The target was a MarR family DNA-binding transcriptional regulator from Betaproteobacteria.

Target sequence: MTRSFTQLEQAMERVETLAPGVPRQEVILTRLYYHIMPRLSGYLNDILKEHGVNETVWMALLTLYACPNQTLNPSDISDTLDSSRTNATRISDELVRHGWAARVPCCDDRRKIRLDLTEEGVRFIESVLPVSRAAHRDLWSAFSTEEKTQLETLLRKLLTRLGG

Starting minibinder sequence: GKKPKYEEKVLALFPSKKKGDDSVRATLFTLYYDKDGNVIESSRRKLRFKSKKEAEEFVEKLKKEFDPDDNFEIKTANGVQVTTARKPLN

In silico complex, binder last:
Amino acid sequence: MTRSFTQLEQAMERVETLAPGVPRQEVILTRLYYHIMPRLSGYLNDILKEHGVNETVWMALLTLYACPNQTLNPSDISDTLDSSRTNATRISDELVRHGWAARVPCCDDRRKIRLDLTEEGVRFIESVLPVSRAAHRDLWSAFSTEEKTQLETLLRKLLTRLGG
Amino acid sequence: GKKPKYEEKVLALFPSKKKGDDSVRATLFTLYYDKDGNVIESSRRKLRFKSKKEAEEFVEKLKKEFDPDDNFEIKTANGVQVTTARKPLN
């Protein structure tokens, strides 16, 4: 695994010999992102799965927890969860199946269903939060506060560049 | 450098769901904070207890390390017990 990134760097040097002009640092930064993202996701999911939840469902729960009155309107579900309508439906079904959320008809349109966080959902979220927070603190504890602040600034700059 | 001012432990207990299996798996985070609340050191350990009794004894051991007025909380949801414990370091 650690050898795969070194092998990629070596391949890039060979490409430079054959076709000069490689934007070396930009390519390295891009490839580092691709190598880091699955490992970051794996780290968080390994911790969360023992609580019966994956990262996607956990982020949906936190989103719902943070919403006004802990409810989401149908039109906002996919946008808020940053997901397709099909995926938002699947996530919502998962929340309802666990009893963490409930579907409630909107008062002004019986075909519109809002998603309300239940007391069981609140209790679940609040029990897992210390674990999730400890995991994030553990992951980033290799960095100083200054390093994390600098990285956050640069990542936000990249996010803005990409339309986020 | 920075010296730790606070220690926090976060323990999650996962009892076995199998019939006849009384074992309990656990994840334990230990975190050290400076005076400004920054994490300066941490660890994550996976533990296994042969029984619920052994897991309970471990939680009691953690509780004895804290004064009655310190932060020590237990919450249970979805069959998982989570203990959080924080104490100042001298």

All structures and binding outcomes described here were predicted by computation, and none was measured in an experiment.

## Mutant 1

The changes V10F, F29S and V39L were predicted to weaken binding greatly. In the starting binder, Val10 lay against the target's Pro130, Val131 and Ala134, Phe29 covered the target's Ala134, Ala135 and Asp138, and Val39 met the target's Arg137. The mutant could not be placed reliably. Alanines leave room on a helix for a broad aromatic ring, so serine may have left a gap while Phe10 crowded the neighboring surface. The starting design remained the parent sequence.

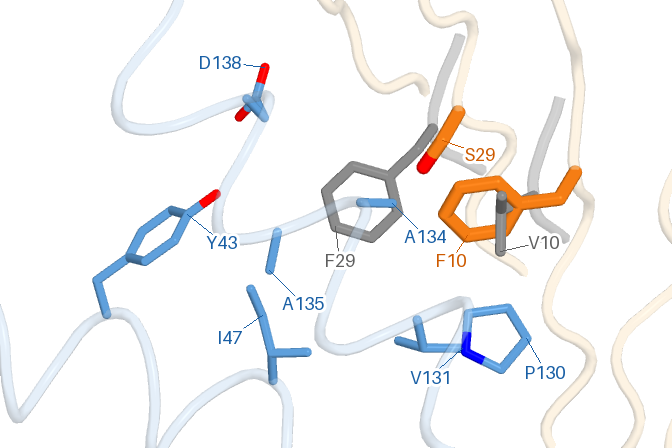
F29S and V10F laid onto the parent's pose, with old side chains in gray, new ones in orange and target residues, including Pro130, Val131, Ala134 and Ala135, in blue. Here and below, any dashes link polar atoms that lie close in one sampled model; the text goes by what most predictions agree on, which may be fewer bonds.

## Mutant 2

With E41K, E73T and N78Q, predicted affinity stayed about level. Binder positions 41 and 73 had no lasting contact before or after. In a binder loop, Asn78 had hydrogen-bonded to the backbone of target His51 and rested on target Phe124, whereas Gln78 only grazed target Glu120. The asparagine's contacts therefore seemed dispensable, but the changes were not kept.

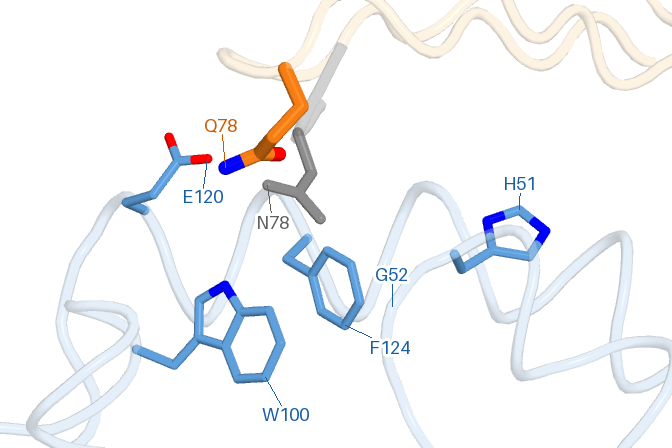
N78Q near target His51, Trp100, Glu120 and Phe124.

## Mutant 3

Combining E41K, T76E and N78Q was expected to help. Binder Thr76 had only brushed target Arg123, while Glu76 formed a backbone hydrogen bond to it. Binder Gln78 traded the asparagine's contacts for packing against target Trp100, and Lys41 stayed unengaged. Since mutant 2 shared two of these changes, the difference probably came from adding T76E, though retaining binder Glu73 could also have mattered. This mutant became the parent sequence.

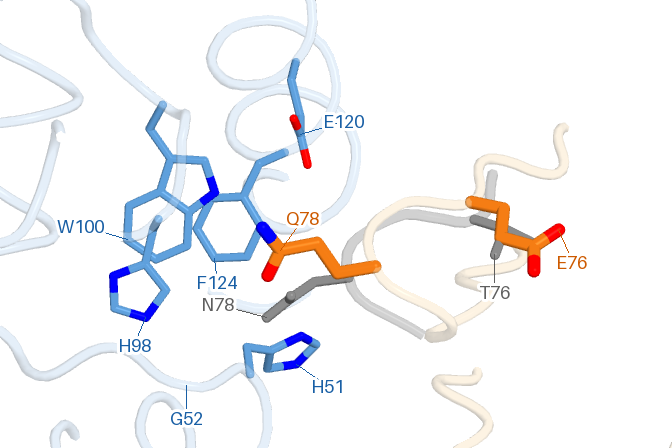
N78Q and T76E with target His51, His98, Trp100 and Phe124.

## Mutant 4

Predicted affinity fell steeply with A12L, L31W and V39E, and the parent sequence was retained. Binder Leu31 had sat against target Ala134 and Arg137, with Val39 sharing that arginine, while binder Ala12 lightly touched target His51 and Val131. No dependable complex emerged. Glutamate can pair with arginine, but any such benefit was evidently outweighed, perhaps by the bulk of the new tryptophan or leucine.

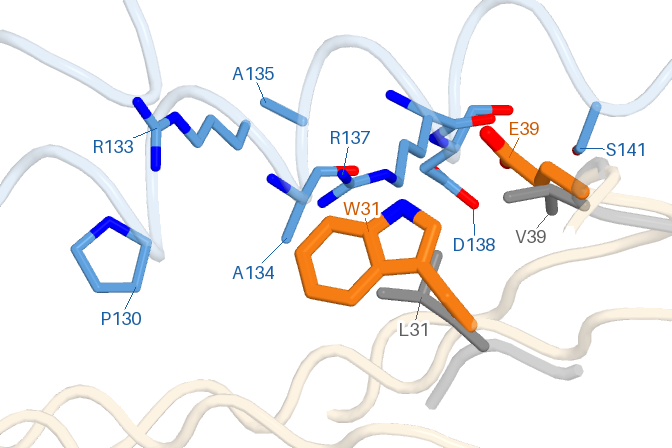
V39E and L31W overlaid on the parent's pose beside target Ala134, Arg137 and Asp138.

## Mutant 5

F29N, V39A and E76L were expected to hurt badly and were dropped. With no trustworthy pose, only the old contacts offered clues. Asparagine is smaller and more polar than the binder's Phe29 ring, which had covered target Ala134 and Ala135, and alanine would reach less far than valine toward target Arg137. Binder position 76 had bonded through backbone, making the role of its side chain harder to judge.

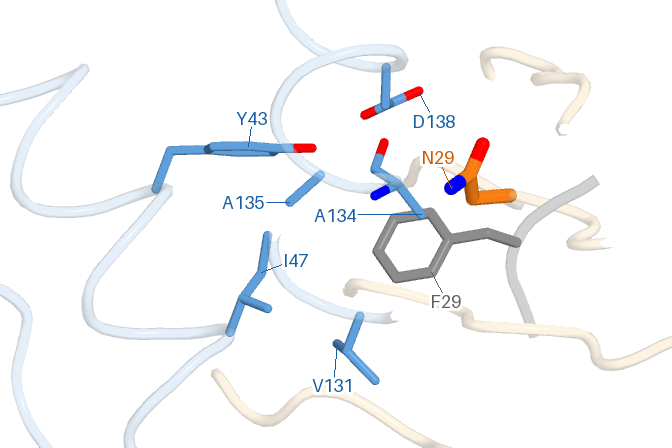
F29N opposite target Ile47, Ala134, Ala135 and Asp138.

## Mutant 6

L31D, E76R and V82L brought a large fall in predicted affinity, so the parent sequence stood. The binding arrangement became uncertain. Aspartate at binder position 31 would replace nonpolar contact with target Ala134 and Arg137 by a negative charge near target Asp138. Binder Arg76 might also have been repelled by target Arg123, and leucine might have fitted poorly where binder Val82 met target Ser127 and Val131.

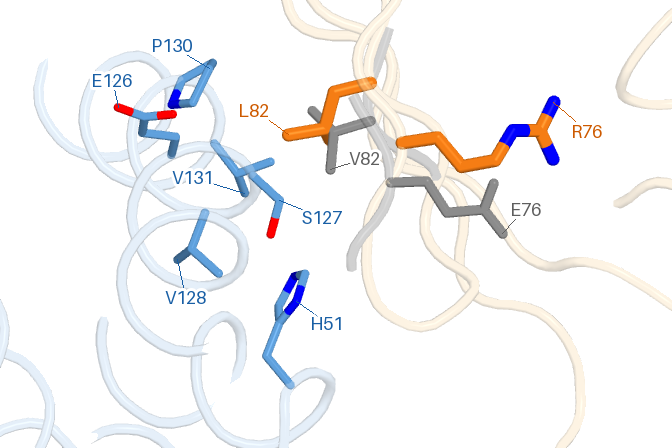
V82L and E76R with target Glu126, Ser127, Pro130 and Val131.

## Mutant 7

Together, E8D, K75H and A77M were predicted to weaken binding sharply. Binder Asp8 lost a faint contact with target Arg137, His75 still met target Ser127, and Met77 reached target Arg123 as well as Phe124. Elsewhere, binder Gln78 left target Trp100, and Arg44 moved from target Ile47 to Tyr43. The longer methionine may have gained its contact at the price of displacing the adjacent loop. None of the changes was kept.

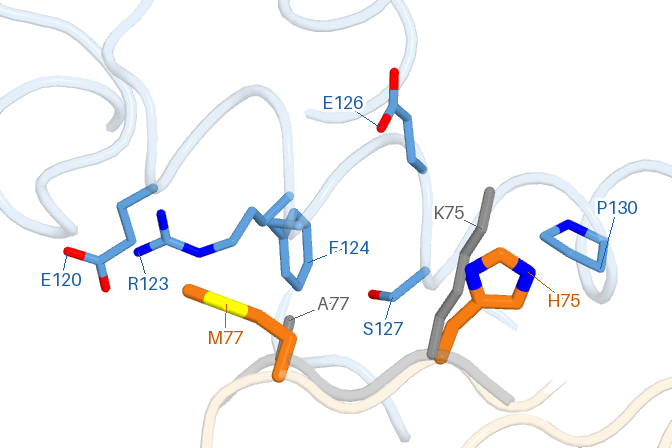
A77M and K75H beside target Arg123, Phe124 and Ser127.

## Mutant 8

Predicted affinity dropped heavily for F29K, E76R and Q78G, leaving the parent sequence in place. No reliable complex was found. Lysine at binder position 29 might have reached target Asp138, but it would poorly replace a flat ring over target Ala134 and Ala135. Glycine at binder position 78 also removed the side chain that had leaned on target Trp100, so the blame could not be assigned to one change.

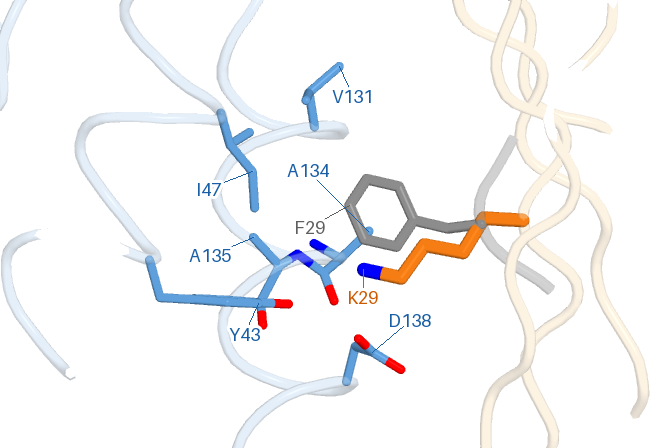
F29K superimposed on the parent's pose near target Ala134, Ala135 and Asp138.

## Mutant 9

S42G, L62I and D69S were predicted to strengthen binding. Binder Ser42 had hydrogen-bonded to target Asp138 and Ser141, whereas Gly42 made a backbone hydrogen bond to Ser141 alone. Its neighbors gained, however: binder Ser43 formed a backbone hydrogen bond to target Asp138, Leu31 packed against the same aspartate, and Arg44 made a salt bridge with target Asp46. Removing a side chain plausibly let the third strand settle closer. Binder positions 62 and 69 had no persistent target contacts, though indirect effects were possible. All three changes entered the parent sequence.

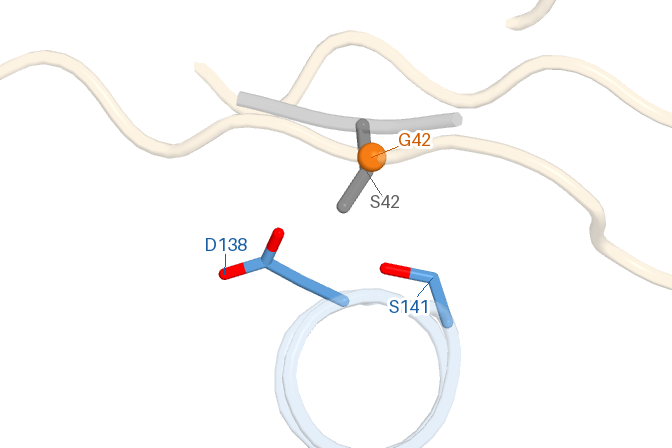
S42G next to target Asp138 and Ser141.

## Mutant 10

I40H, G42Y and A77H were expected to hurt severely and were not adopted. Binder Ile40 had skimmed target Ser141, and Ala77 had rested on target Phe124. The mutant had no convincing placement. If glycine had allowed the third strand to approach closely, a tyrosine ring could have pushed it away, although either histidine may have contributed.

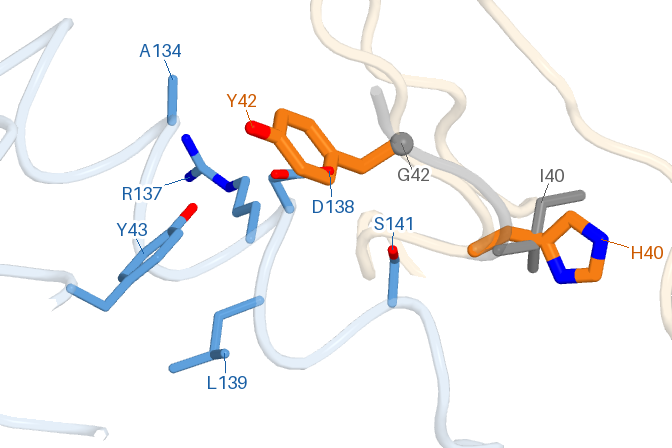
G42Y and I40H laid onto the parent's pose by target Arg137, Asp138 and Ser141.

## Mutant 11

With F14N and G42R, predicted affinity fell far below that of the parent sequence, which was kept. Binder Phe14 had lain against target Glu50 and His51, and Gly42 had bonded to target Ser141. The new contacts could not be established. Arginine might seem a good partner for nearby target Asp138, but the site may have lacked room for it, and the effect of F14N was not separated.

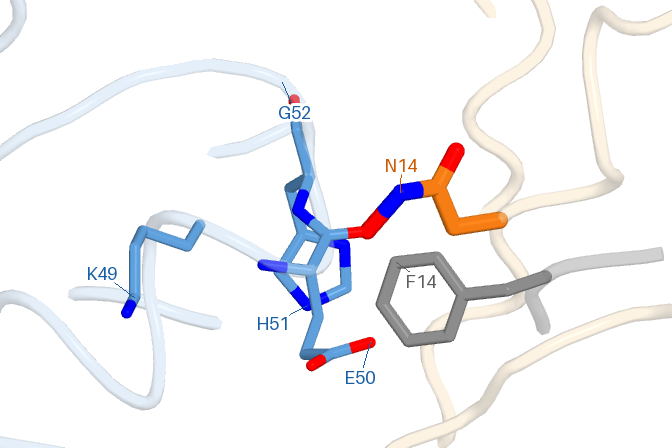
F14N beside target Glu50 and His51.

## Mutant 12

The pair L31R and Q78N was predicted to weaken binding drastically and was discarded. No credible pose remained. Asparagine at binder position 78 had been compatible with a complex in the starting design, which made L31R the likelier cause. It put a positive charge where leucine had packed against target Ala134, Asp138 and the likewise positive Arg137.

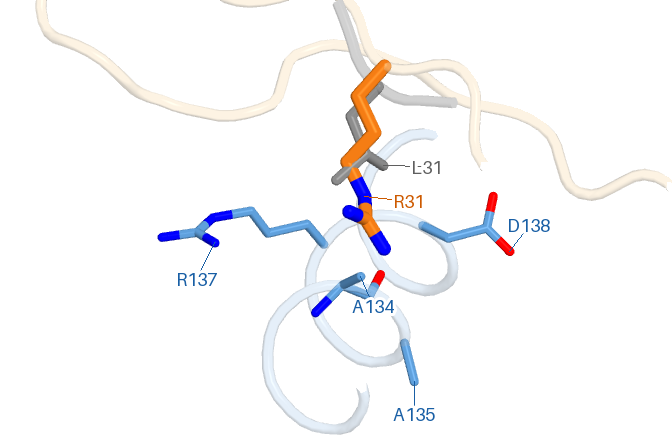
L31R overlaid on the parent's pose against target Ala134, Arg137 and Asp138.

## Mutant 13

G42M and Q78M sent predicted affinity steeply down, and neither was carried forward. The binder could not be positioned with confidence. Methionine is flexible and uncharged, so this result fitted the idea that size itself was a problem near target Ser141. Replacing the polar tip of binder Gln78 beside target Trp100 may have added to the loss.

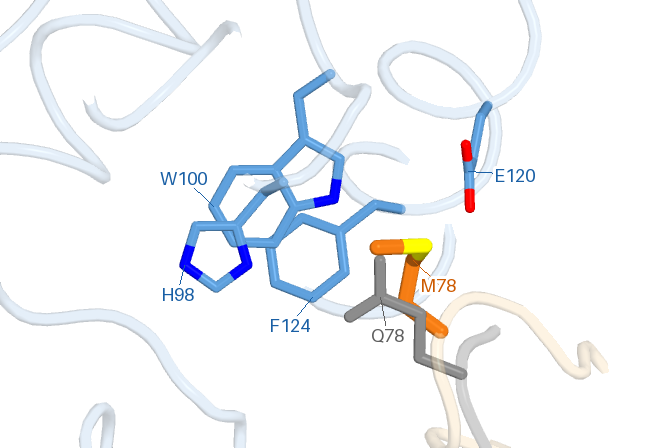
Q78M among target His98, Trp100, Glu120 and Phe124.

## Mutant 14

A12L, V39I and V82I were expected to hurt a great deal. Binder Leu12 packed against target Val131, Ile82 added target His51 to its Val131 contact, and Ile39 kept the valine's partners. Further contacts appeared elsewhere, but binder Val10 lost target Pro130 and Val131, and Phe14 lost target His51. The larger side chains may have propped the sheet away from its original seat, a risk even with conservative changes. The parent sequence was unchanged.

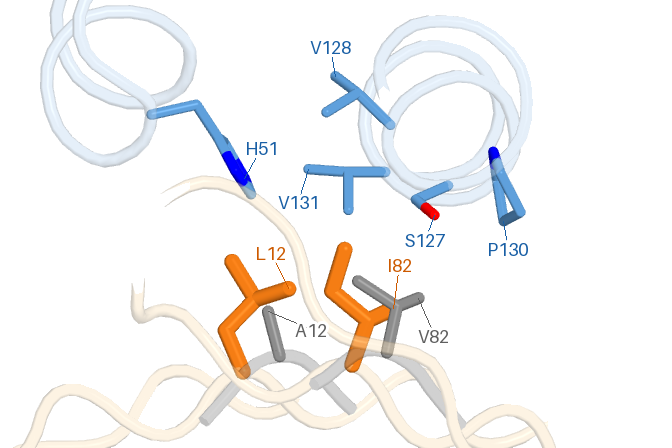
V82I and A12L around target His51, Pro130 and Val131.

## Mutant 15

Predicted affinity fell with F29H and K41L, and both were set aside. Binder His29 still covered target Ala134 and Ala135 but lacked the phenylalanine's contacts with target Ile47 and Asp138. Binder Arg44 and Lys46 also lost their salt bridges to target Asp46. Because binder position 41 hardly touched target Ser141 in either form, the smaller, more polar ring was the more plausible cause.

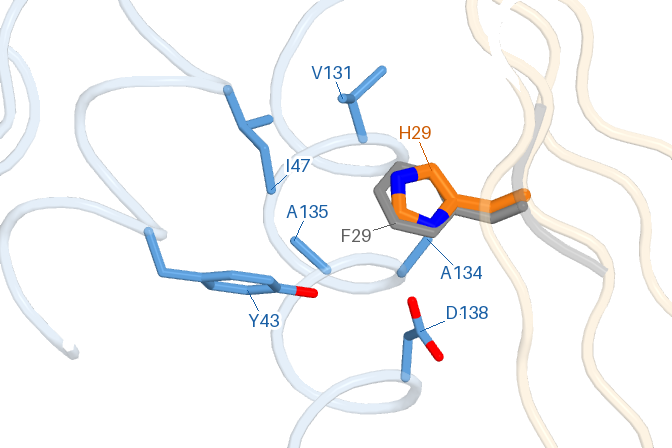
F29H facing target Ile47, Ala134, Ala135 and Asp138.

## Mutant 16

F29W, V39Y and K41D were predicted to weaken binding by a wide margin. Binder Trp29 and Tyr39 kept their predecessors' partners, and Asp41 had no stable contact. Yet binder Val10 came away from target Ala134, and Leu31 from target Arg137 and Asp138. As in mutant 14, added bulk seemed to lift neighboring residues off the target. The parent sequence was retained.

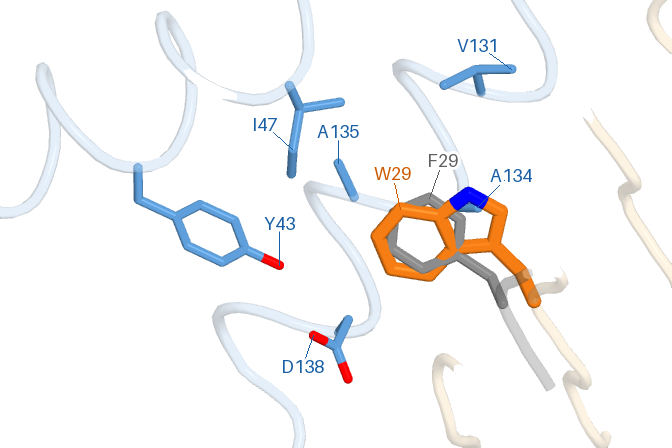
F29W with target Ile47, Val131, Ala134 and Asp138.

## Mutant 17

A large drop in predicted affinity followed L31I and G42D, so neither was kept. The mutant yielded no dependable structure of the complex. Aspartate at binder position 42 would add both bulk and a like charge near target Asp138. Isoleucine branches closer to the backbone than leucine and might not have reproduced binder Leu31's fit against target Ala134, Arg137 and Asp138.

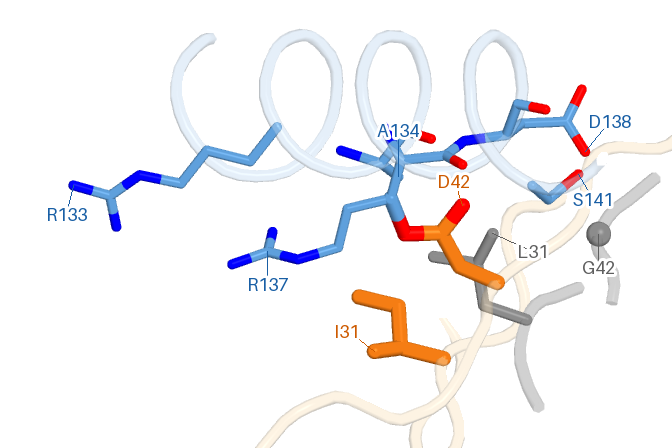
G42D and L31I superimposed on the parent's pose near target Ala134, Arg137, Asp138 and Ser141.

## Mutant 18

With F14S and T83V, predicted affinity rose. Binder Phe14 had simply rested on target Glu50 and His51, whereas Ser14 hydrogen-bonded to the Glu50 backbone and to His51 while still packing against the histidine. Binder Ala12 settled onto target His51 and Val131, and Arg25 gained a hydrogen bond to the target's Glu50 backbone, although binder Val39 lost target Ser141. A small hydroxyl-bearing side chain apparently suited this polar patch. Binder position 83 made no sustained contact, but valine favors strands and may have helped indirectly. Both changes were kept.

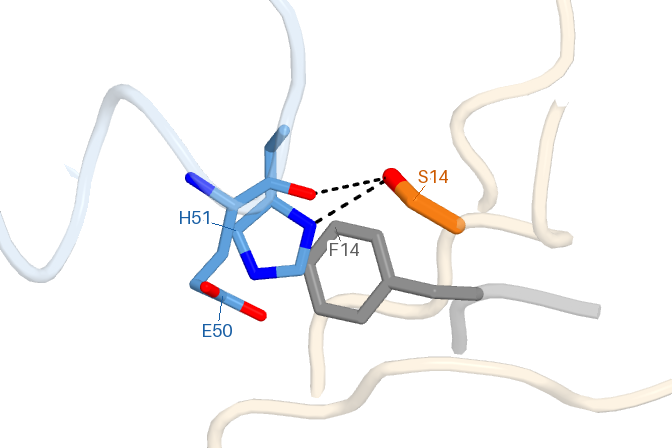
F14S alongside target Glu50 and His51.

## What the predictions favored

Mutant 18 was the best design overall, with a confidently modelled interface and predicted affinity far above that of the start. It carried F14S, E41K, S42G, L62I, D69S, T76E, N78Q and T83V.

Final sequence: GKKPKYEEKVLALSPSKKKGDDSVRATLFTLYYDKDGNVIKGSRRKLRFKSKKEAEEFVEKIKKEFDPSDNFEIKEAQGVQVVTARKPLN

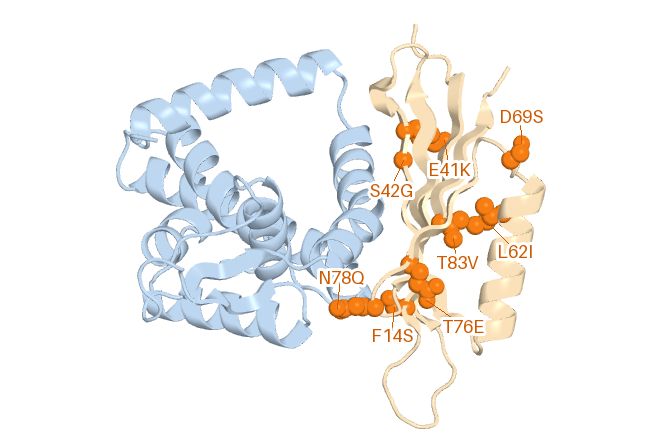
The whole final complex, with the target in pale blue, the binder in pale orange and side chains that differ from the start as orange spheres.

The predictions favored a closely fitted nonpolar sheet over the target helix running through Pro130, Val131, Ala134 and Ala135. On the binder, this meant phenylalanine at 29, leucine at 31, alanine at 12 and valines at 10 and 82, with Tyr33 and Val39 against target Arg137. Binder Ala77 provided a compact contact with target Arg123 and Phe124.

Around that center, they favored small residues where the chains came close and polar ones where partners were available. Binder Gly42 and Ser43 made backbone hydrogen bonds to target Ser141 and Asp138, respectively. Binder Ser14 and Thr27 hydrogen-bonded to target His51, and Gln78 to target Trp100 and the His98 backbone. Positive side chains matched the target's acids, with binder Arg25 on target Glu50, and binder Arg44 and Lys46 on target Asp46.

The predictions disfavored mutants with polar residues at binder position 29, charges at 31, large or charged side chains at 42, or extra bulk at 10, 12, 29, 31, 39, 77 and 82. Because every mutant combined changes, these preferences were inferences about each position. Overall, predicted binding improved when side chains left their neighbors room to reach the target, and it suffered when new contacts came at the expense of the central packing.